# A two-helix minibinder against shikimate kinase

The target is a shikimate kinase from Bacteroidota: MKTEKNIVYIVGFMGSGKSTAGKKLASSMSWSFIDLDRRIEEVARKTIPRIFSEDGEEHFRKTESEVLKSLTDNNSTIISTGGGTPCHGDNMDYMNETGITVYLKLTPEQLVKRLLNSSGERPLIKDIPDEKLPEFIEKKLALREKYYNKAEIIVDGLSLNIELLRSIIYSKSASR

The starting design is a 64-residue minibinder: SVEEELEKLFDLQEKIYNLLEFRLANVPDGSEEAQEINEEMEKSMERFKEKLNELLEEEEKEKQ

Predicted starting complex, target first:
């Protein structure tokens, strides 16, 4: 069987834990795991900061879409995407047509907490930074959520249960 | 425009953050490698916050 939605895409804002969740999910399902941004760097043979500075953002978005669309030859694969990936071109529609999309949803407050105070086990030494970041995150998330909410599966990113997510994915695959 | 610069700044930071999270997920918890990646992530977020604040202040002046 080829490309019959044996691909799961994980979408969500910066700080939602897409790579960690994706890797755990892939391990639980005995599937492969691909991080899209890592794959973009492999294909371009450059870091993403260099792509932006040398080739520009428009070129990056074109490369991002091309690399994303090259991945459907993979089978039984979890793909973690960049936070902006669903918001450009026809990428979100493409992912919904070729696989199952999963949005790891967090509130702006939860995202700010993750980004400012801890990425897991290391608390920041300083107090909460300038209030401008929380407002920026809230505004940016609001603009992006119209894309993220197109995901077939939406789960709580704070209390993510990998086994439950796996069972939801299997249920969606069976009803096709 | 300042709005375009804010978008570019955020998009780039988001990619940097995601790749650091990817690296962190591939090393043992509590390892020296994990500590180095967490420190790198903290420094990256601090630089991002500084640049973000500068651009947001510039945007407020343009609304005058």
């Amino acid at each position: 069987m080829k490309t019959e939605k044996n691909i799961v895409y994980i979408v969500g804002f910066m700080g939602s834990g897409k790579s960690t969740a994706g890797k755990k999910l892939a391990s639980s399902m005995s599937w492969s795991f691909i991080d899209l941004d890592r794959r973009i760097e492999e294909v371009a043979r450059k870091t993403i900061p260099r792509i932006f500075s040398e080739d520009g953002e428009e070129h990056f978005r074109k490369t991002e879409s091309e690399v994303l669309k090259s991945l459907t030859d993979n089978n039984s694969t979890i793909i973690s995407t960049g936070g902006g990936t669903p918001c450009h071109g026809d990428n979100m529609d493409y992912m919904n047509e070729t696989g199952i999309t999963v949005y790891l949803k967090l509130t702006p407050e939860q995202l700010v907490k993750r980004l400012l105070n801890s990425s897991g086990e290391r608390p920041l030494i300083k107090d909460i930074p300038d209030e401008k970041l929380p407002e920026f995150i809230e505004k940016k998330l609001a603009l992006r959520e119209k894309y993220y909410n197109k995901a077939e599966i939406i789960v709580d990113g704070l209390s993510l249960n990998i086994e439950l997510l796996r069972s939801i994915i299997y249920s969606k695959s069976a009803s096709r | 425009s300042v709005e375009e610069e804010l978008e570019k700044l955020f998009d780039l930071q988001e990619k940097i953050y995601n790749l650091l999270e990817f690296r962190l997920a591939n090393v043992p918890d509590g390892s020296e490698e994990a500590q180095e990646i967490n420190e790198e992530m903290e420094k990256s977020m601090e630089r991002f916050k500084e640049k973000l604040n500068e651009l947001l202040e510039e945007e407020e002046k343009e609304k005058q």

Binder helix 1 makes most of the contact. It runs past the target loop carrying Phe13 and Met14, and reaches target patches around Phe52, Arg38 and Lys23. Binder helix 2 lies against target Leu115, Leu116, Leu133 and Phe136.

None of these binders has been made or assayed, so all structures and binding effects are computed. Each mutant is built on the best design so far, called the incumbent, and compared with it.

## The middle of helix 1

E14H leaves the binder's predicted hold on the target far looser than the starting design's. Binder Glu14 rests against target Met14 and Gly83, hydrogen-bonds to the Met14 backbone and forms a salt bridge with Arg144. Histidine keeps the packing and backbone bond and adds target Phe13, but offers Arg144 only a hydrogen bond. Binder Phe10 also loses touch with target Met14. The likely lesson is that a mostly neutral ring cannot replace a carboxylate beside this arginine. Glu14 stays.

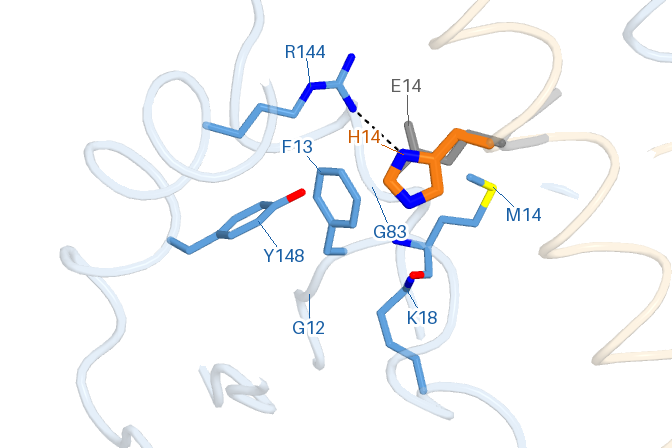
E14H beside target Phe13, Met14, Gly83 and Arg144, with the old side chain gray, the new one orange and target residues blue. The close-ups each come from a single predicted structure, whose polar contacts are dashed; the text goes by what most predictions agree on, which may be fewer bonds.

Predicted affinity following L19V decreases. Binder Leu19 lies across target Asp37, Arg38 and Glu41, whereas valine reaches only Glu41. Even charged residues have hydrocarbon stretches to pack against, and the shorter side chain probably leaves these uncovered. The starting design remains the incumbent.

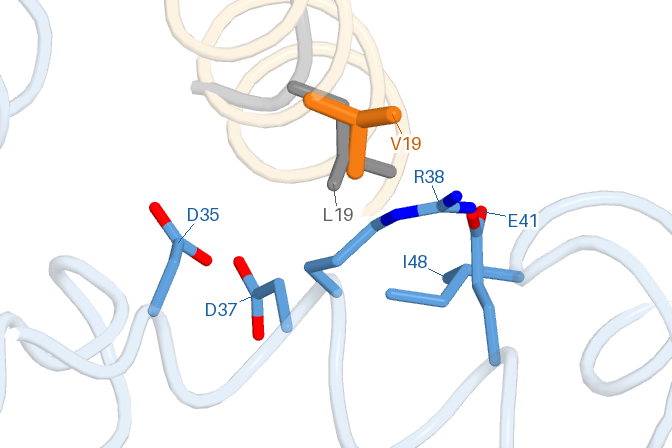
L19V with target Asp37, Arg38 and Glu41.

## The edges of the interface

What K49R produces is tighter predicted binding. On helix 2, binder Lys49 lays its chain against target Leu116 and Leu133. Arginine does the same and also forms a salt bridge with target Glu131. Its longer reach and broad charged tip may suit this spot, although the bridge does not persist in every later model. K49R is carried forward.

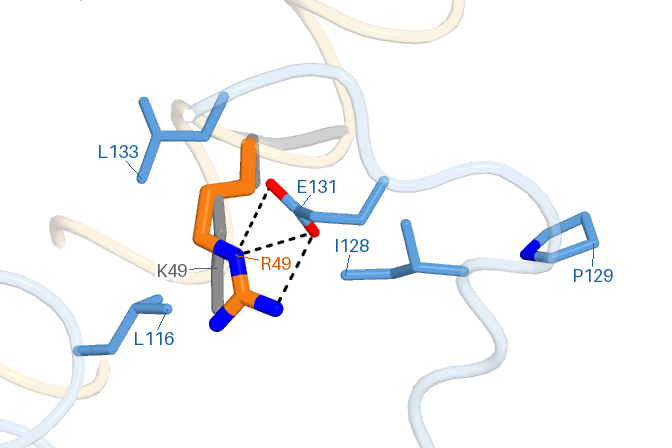
K49R among target Leu116, Glu131 and Leu133.

A25V tightens the modelled hold relative to the incumbent. Binder Ala25, near the end of helix 1, only grazes target Ser19, Thr20 and Lys23. Valine sits against all of them, with a backbone hydrogen bond to Lys23, so its extra methyl groups plausibly fill a gap. Elsewhere, binder Tyr17 gains contact with target Gly15, binder Glu42 with target Ser119, and binder Leu56 with target Phe136. The incumbent now carries K49R+A25V.

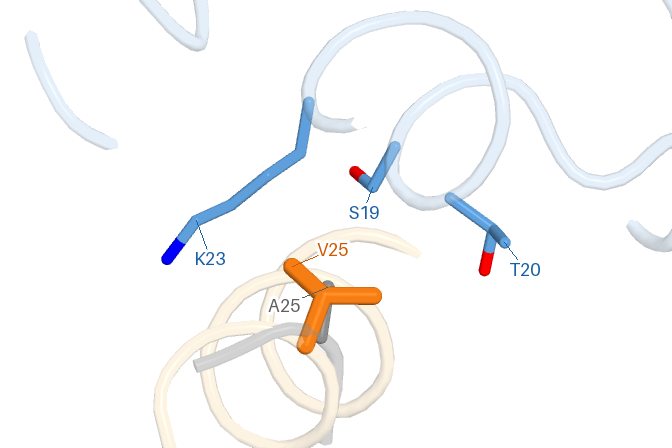
A25V with target Ser19, Thr20 and Lys23.

## Around the target's Met14 loop

Computed affinity falls with F10M+N53K. Binder Phe10 nestles among target Phe13, Met14, Phe136, Lys140 and Arg144, and methionine retains only Phe13 and Lys140. At binder position 53, a hydrogen bond to the target Lys132 backbone gives way to a salt bridge with Asp130. Binder Glu14 loses its backbone bond to the target, and binder Arg49 its salt bridge. Losing the ring is a plausible cause, but the two mutations cannot be separated, and neither is kept.

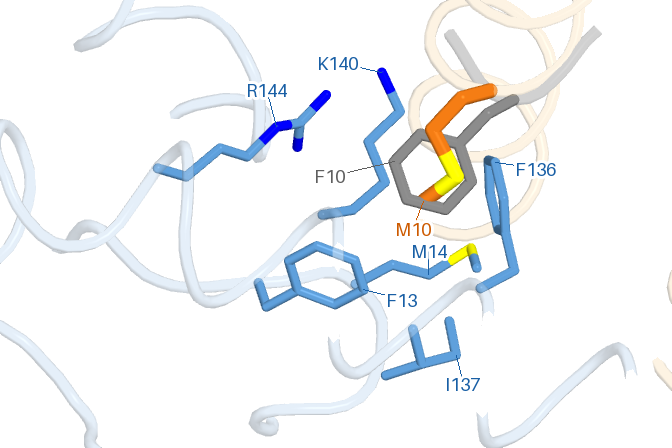
F10M among target Phe13, Met14, Phe136, Lys140 and Arg144.

D11Y+N18Y produces weaker predicted binding. Binder Asp11 forms salt bridges with target Arg61 and Arg144, which tyrosine exchanges for contact with Phe60 while still touching Phe52. Binder Asn18 hydrogen-bonds to target Asp35 and Asp37. Tyrosine there turns instead toward target Lys18 and the backbones of Gly12, Met14 and Gly83, bonding to each.

Meanwhile, binder Phe10 and Glu14 each lose an interaction with target Met14, and binder Arg49 loses its bridge. The bulky rings may be disturbing their neighbours, so new contacts need not mean a better fit. The pair is dropped.

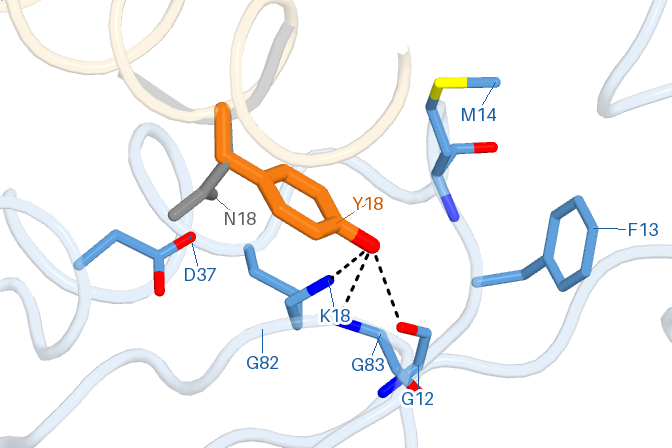
N18Y with target Gly12, Met14, Lys18, Asp37 and Gly83.

Y17W leaves the predicted hold about as it was. Binder Tyr17 covers target Met14, Gly15 and Leu115, and tryptophan keeps Met14 and Leu115. Small shifts elsewhere go both ways: binder Gln13 gains target Met14, while binder Leu56 loses target Phe136. Either large aromatic seems able to cover this hydrophobic surface. The incumbent keeps tyrosine.

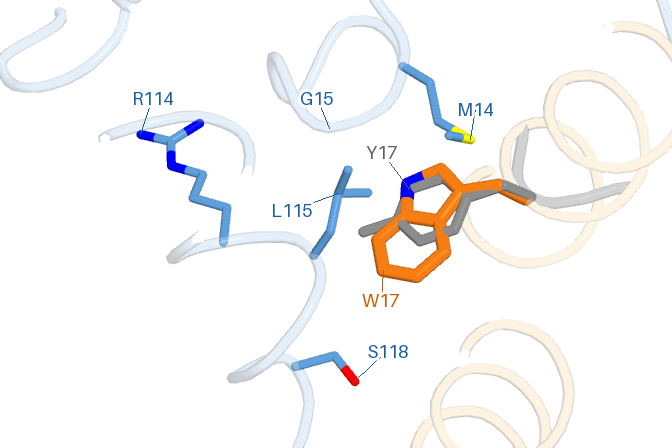
Y17W beside target Met14, Gly15 and Leu115.

Expected affinity following Y17V+N18Y drops sharply. The mutant cannot be placed reliably on the target, so its new contacts are unknown. It removes both the binder ring over target Met14 and Leu115 and the binder amide bonded to target Asp35 and Asp37. N18Y has now appeared in two weaker mutants, which casts suspicion on it without isolating it. Neither mutation is adopted.

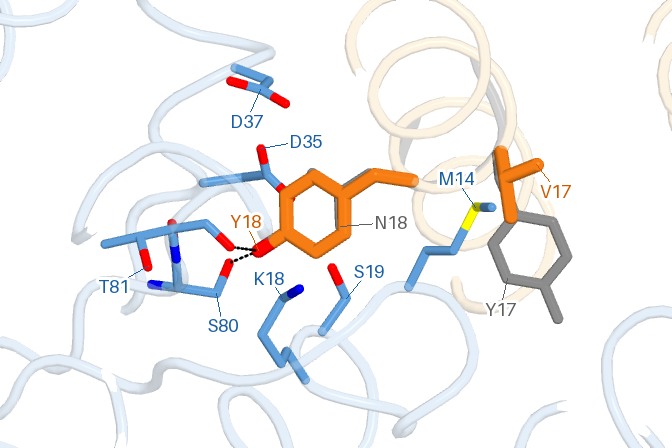
Y17V+N18Y near target Met14, Lys18, Asp35 and Asp37.

F10N+F22Y produces far weaker predicted binding, again with no dependable docked structure. Asparagine puts a small polar group where binder Phe10 meets target Phe13, Met14 and Phe136. Tyrosine merely adds a hydroxyl to binder Phe22, which lies on target Phe33, Asp35 and Arg38. Chemistry points to position 10, though this pair alone cannot establish that. The incumbent stands.

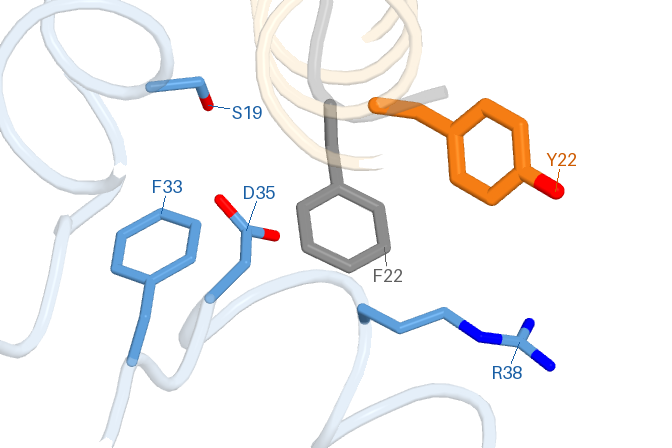
F22Y, laid onto the earlier design's pose, with target Phe33, Asp35 and Arg38.

## Helix 1 beside target Phe52 and Arg144

D11S+K15A makes the modelled hold tighter than the incumbent's. Both original residues face mixed charges. Binder Asp11 pairs with target Arg61 and Arg144 but sits near the negative Glu57. Binder Lys15 pairs with target Asp37 and Glu64 but sits near the positive Arg61.

Serine keeps the contact with target Phe52 and hydrogen-bonds to both Glu57 and Arg61, as a hydroxyl can both donate and accept. Alanine touches only target Ile48. Binder Lys8 now reaches target Phe52 and binder Leu12 reaches target Ile48, though binder Glu14 loses its backbone bond and binder Glu7 comes near target Glu57. Relieved repulsion and closer packing may outweigh the lost salt bridges. Both mutations join the incumbent and share the credit.

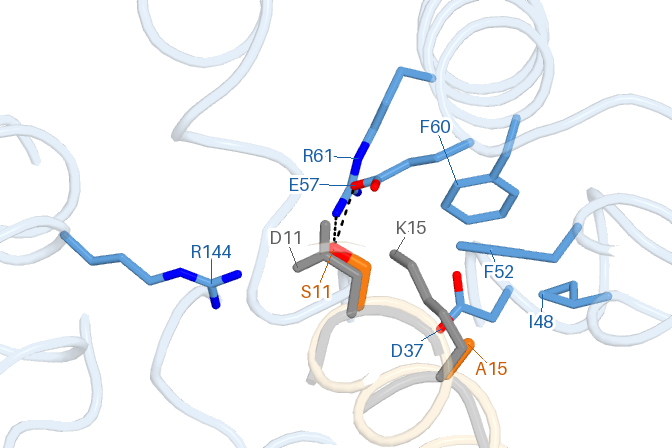
D11S+K15A with target Asp37, Ile48, Phe52, Glu57 and Arg61.

Predicted affinity following E14Y+L52T decreases greatly. Tyrosine at binder position 14 lies against target Phe13, Met14, Gly83 and Arg144, and hydrogen-bonds to Tyr148 and the Met14 backbone, but it cannot form glutamate's salt bridge. Threonine at binder position 52 still touches target Leu133 and Phe136, with less nonpolar surface than leucine. Either could contribute, but the result echoes E14H, where another ring replaced the same charge. The mutant is discarded.

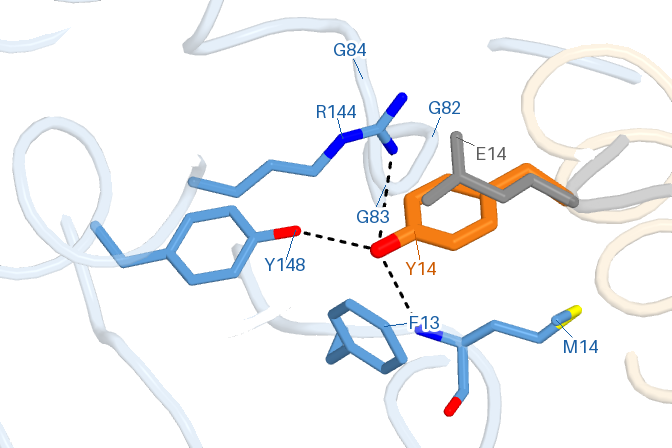
E14Y with target Phe13, Met14, Gly83, Arg144 and Tyr148.

A15G produces essentially unaltered predicted binding. Binder Ala15 rests on target Ile48, while glycine only brushes Ile48 and Asp37. The methyl contact appears to contribute little. Alanine, generally the better helix former, is retained.

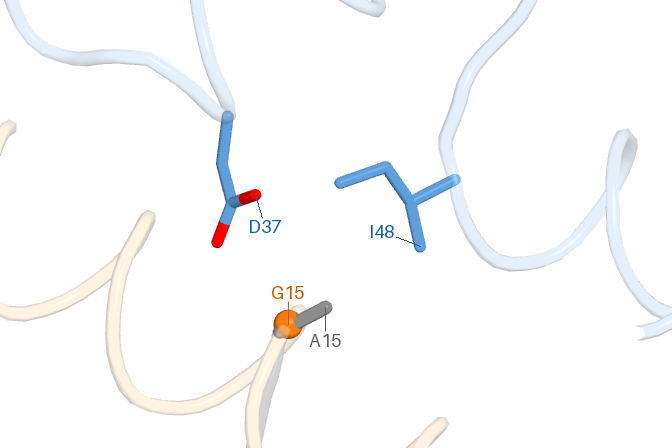
A15G beside target Asp37 and Ile48.

K8N leaves the computed hold much the same. Binder Lys8 leans on target Phe52, and the shorter asparagine scarcely reaches Phe52 or Glu57. This contact near the start of helix 1 seems dispensable. The incumbent is unchanged.

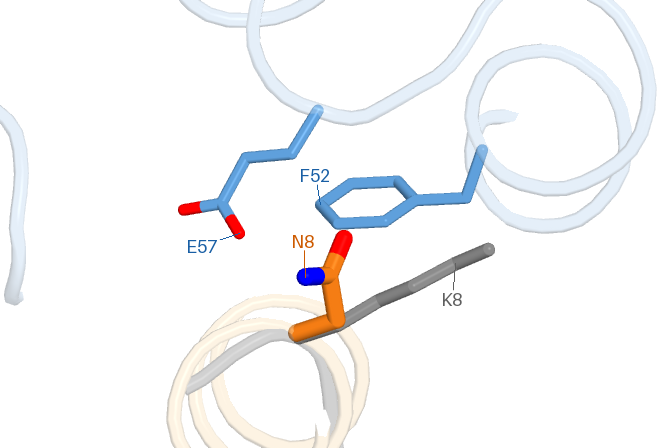
K8N near target Phe52 and Glu57.

Modelled affinity following F10K+L52I falls steeply. Lysine at binder position 10 keeps only target Phe13 and Lys140, and brings positive charge into a site bordered by Lys140 and Arg144. Isoleucine at binder position 52 keeps target Phe136 but loses Leu133, and binder Arg49 slips off target Leu116. Both helices thus lose hydrophobic packing, and either mutation could be responsible. Neither is kept.

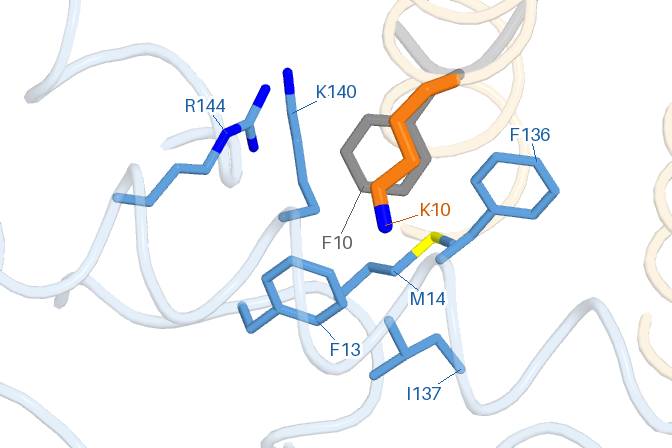
F10K among target Phe13, Met14, Phe136, Lys140 and Arg144.

## The target's Arg38 and Leu124 patches

F22E produces about the same predicted binding as the incumbent. Binder Phe22 lies on target Phe33, Asp35 and Arg38. Glutamate gives up Phe33, keeps the others and forms a salt bridge with Arg38, so charge pairing may offset the lost aromatic contact. Phe22 stays.

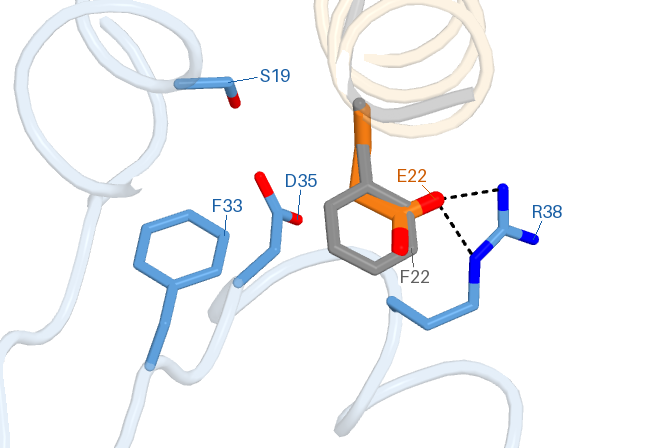
F22E with target Phe33, Asp35 and Arg38.

F22Y on its own leaves the expected hold roughly where it was. Tyrosine meets the same target residues as phenylalanine, and its hydroxyl finds no evident partner. This tolerance suggests that F10N drove the large loss in F10N+F22Y, although the incumbent has changed since then. F22Y is not adopted.

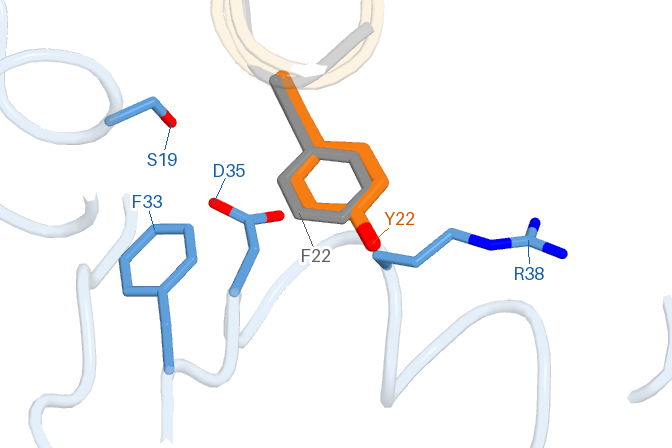
F22Y beside target Phe33, Asp35 and Arg38.

Predicted affinity is about maintained following E42L+E57Y. On helix 2, binder Glu42 hydrogen-bonds to target Ser119 and forms a salt bridge with Arg122, whereas leucine settles against Asn117 and Leu124. Binder Glu57 hardly reaches target Lys132, and tyrosine there makes no lasting contact. Binder Met45 and Phe48 both gain target Leu133. Polar contacts seem to be traded evenly for packing, and the incumbent remains.

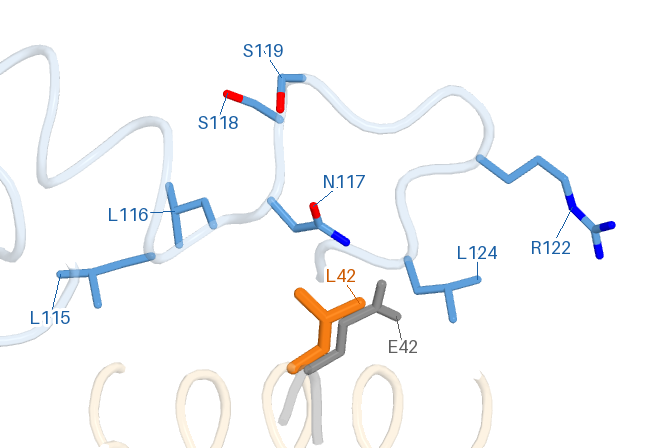
E42L with target Asn117, Ser119, Arg122 and Leu124.

## What the target wants

The best design carries D11S+K15A+A25V+K49R: SVEEELEKLFSLQEAIYNLLEFRLVNVPDGSEEAQEINEEMEKSMERFREKLNELLEEEEKEKQ

It is predicted to bind far more tightly than the starting design, and its interface is modelled with confidence.

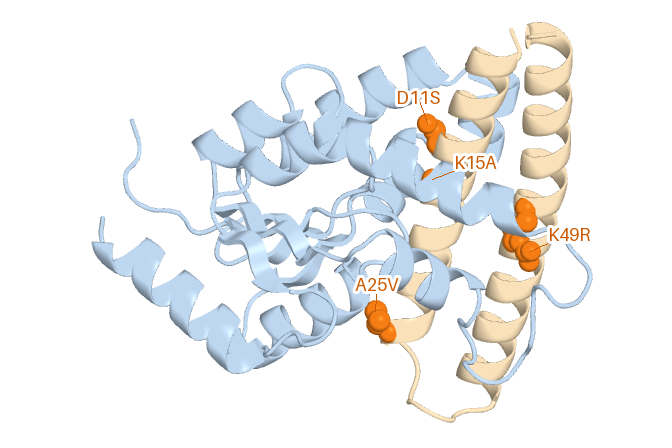
The final complex, with the target pale blue, the binder pale orange and side chains that differ from the start as orange spheres.

The predictions favor a core built on binder Phe10, Glu14 and Leu19. Position 10 appears to need an aromatic ring among target Phe13, Met14 and Phe136: every replacement is in a mutant with weaker predicted binding, though always alongside another mutation. Position 14 favors a negative charge facing target Arg144, and position 19 favors leucine's reach toward target Arg38. A large aromatic at binder position 17, asparagine at 18 and leucine at 52 are also worth keeping, on less direct evidence.

Around this core, the models favor valine at binder position 25, against target Ser19, Thr20 and Lys23, and arginine at 49, which in the final complex lies along target Leu116, Ile128 and Leu133. Small uncharged residues at binder positions 11 and 15, taken together, suit the mixed charges around target Arg61. Binder positions 8, 22, 42 and 57 tolerate the changes tried.

The predictions argue against neutral rings at binder position 14, a shortened side chain at 19, polar or positive residues at 10, and probably tyrosine at 18, however many new contacts a bulky ring appears to make.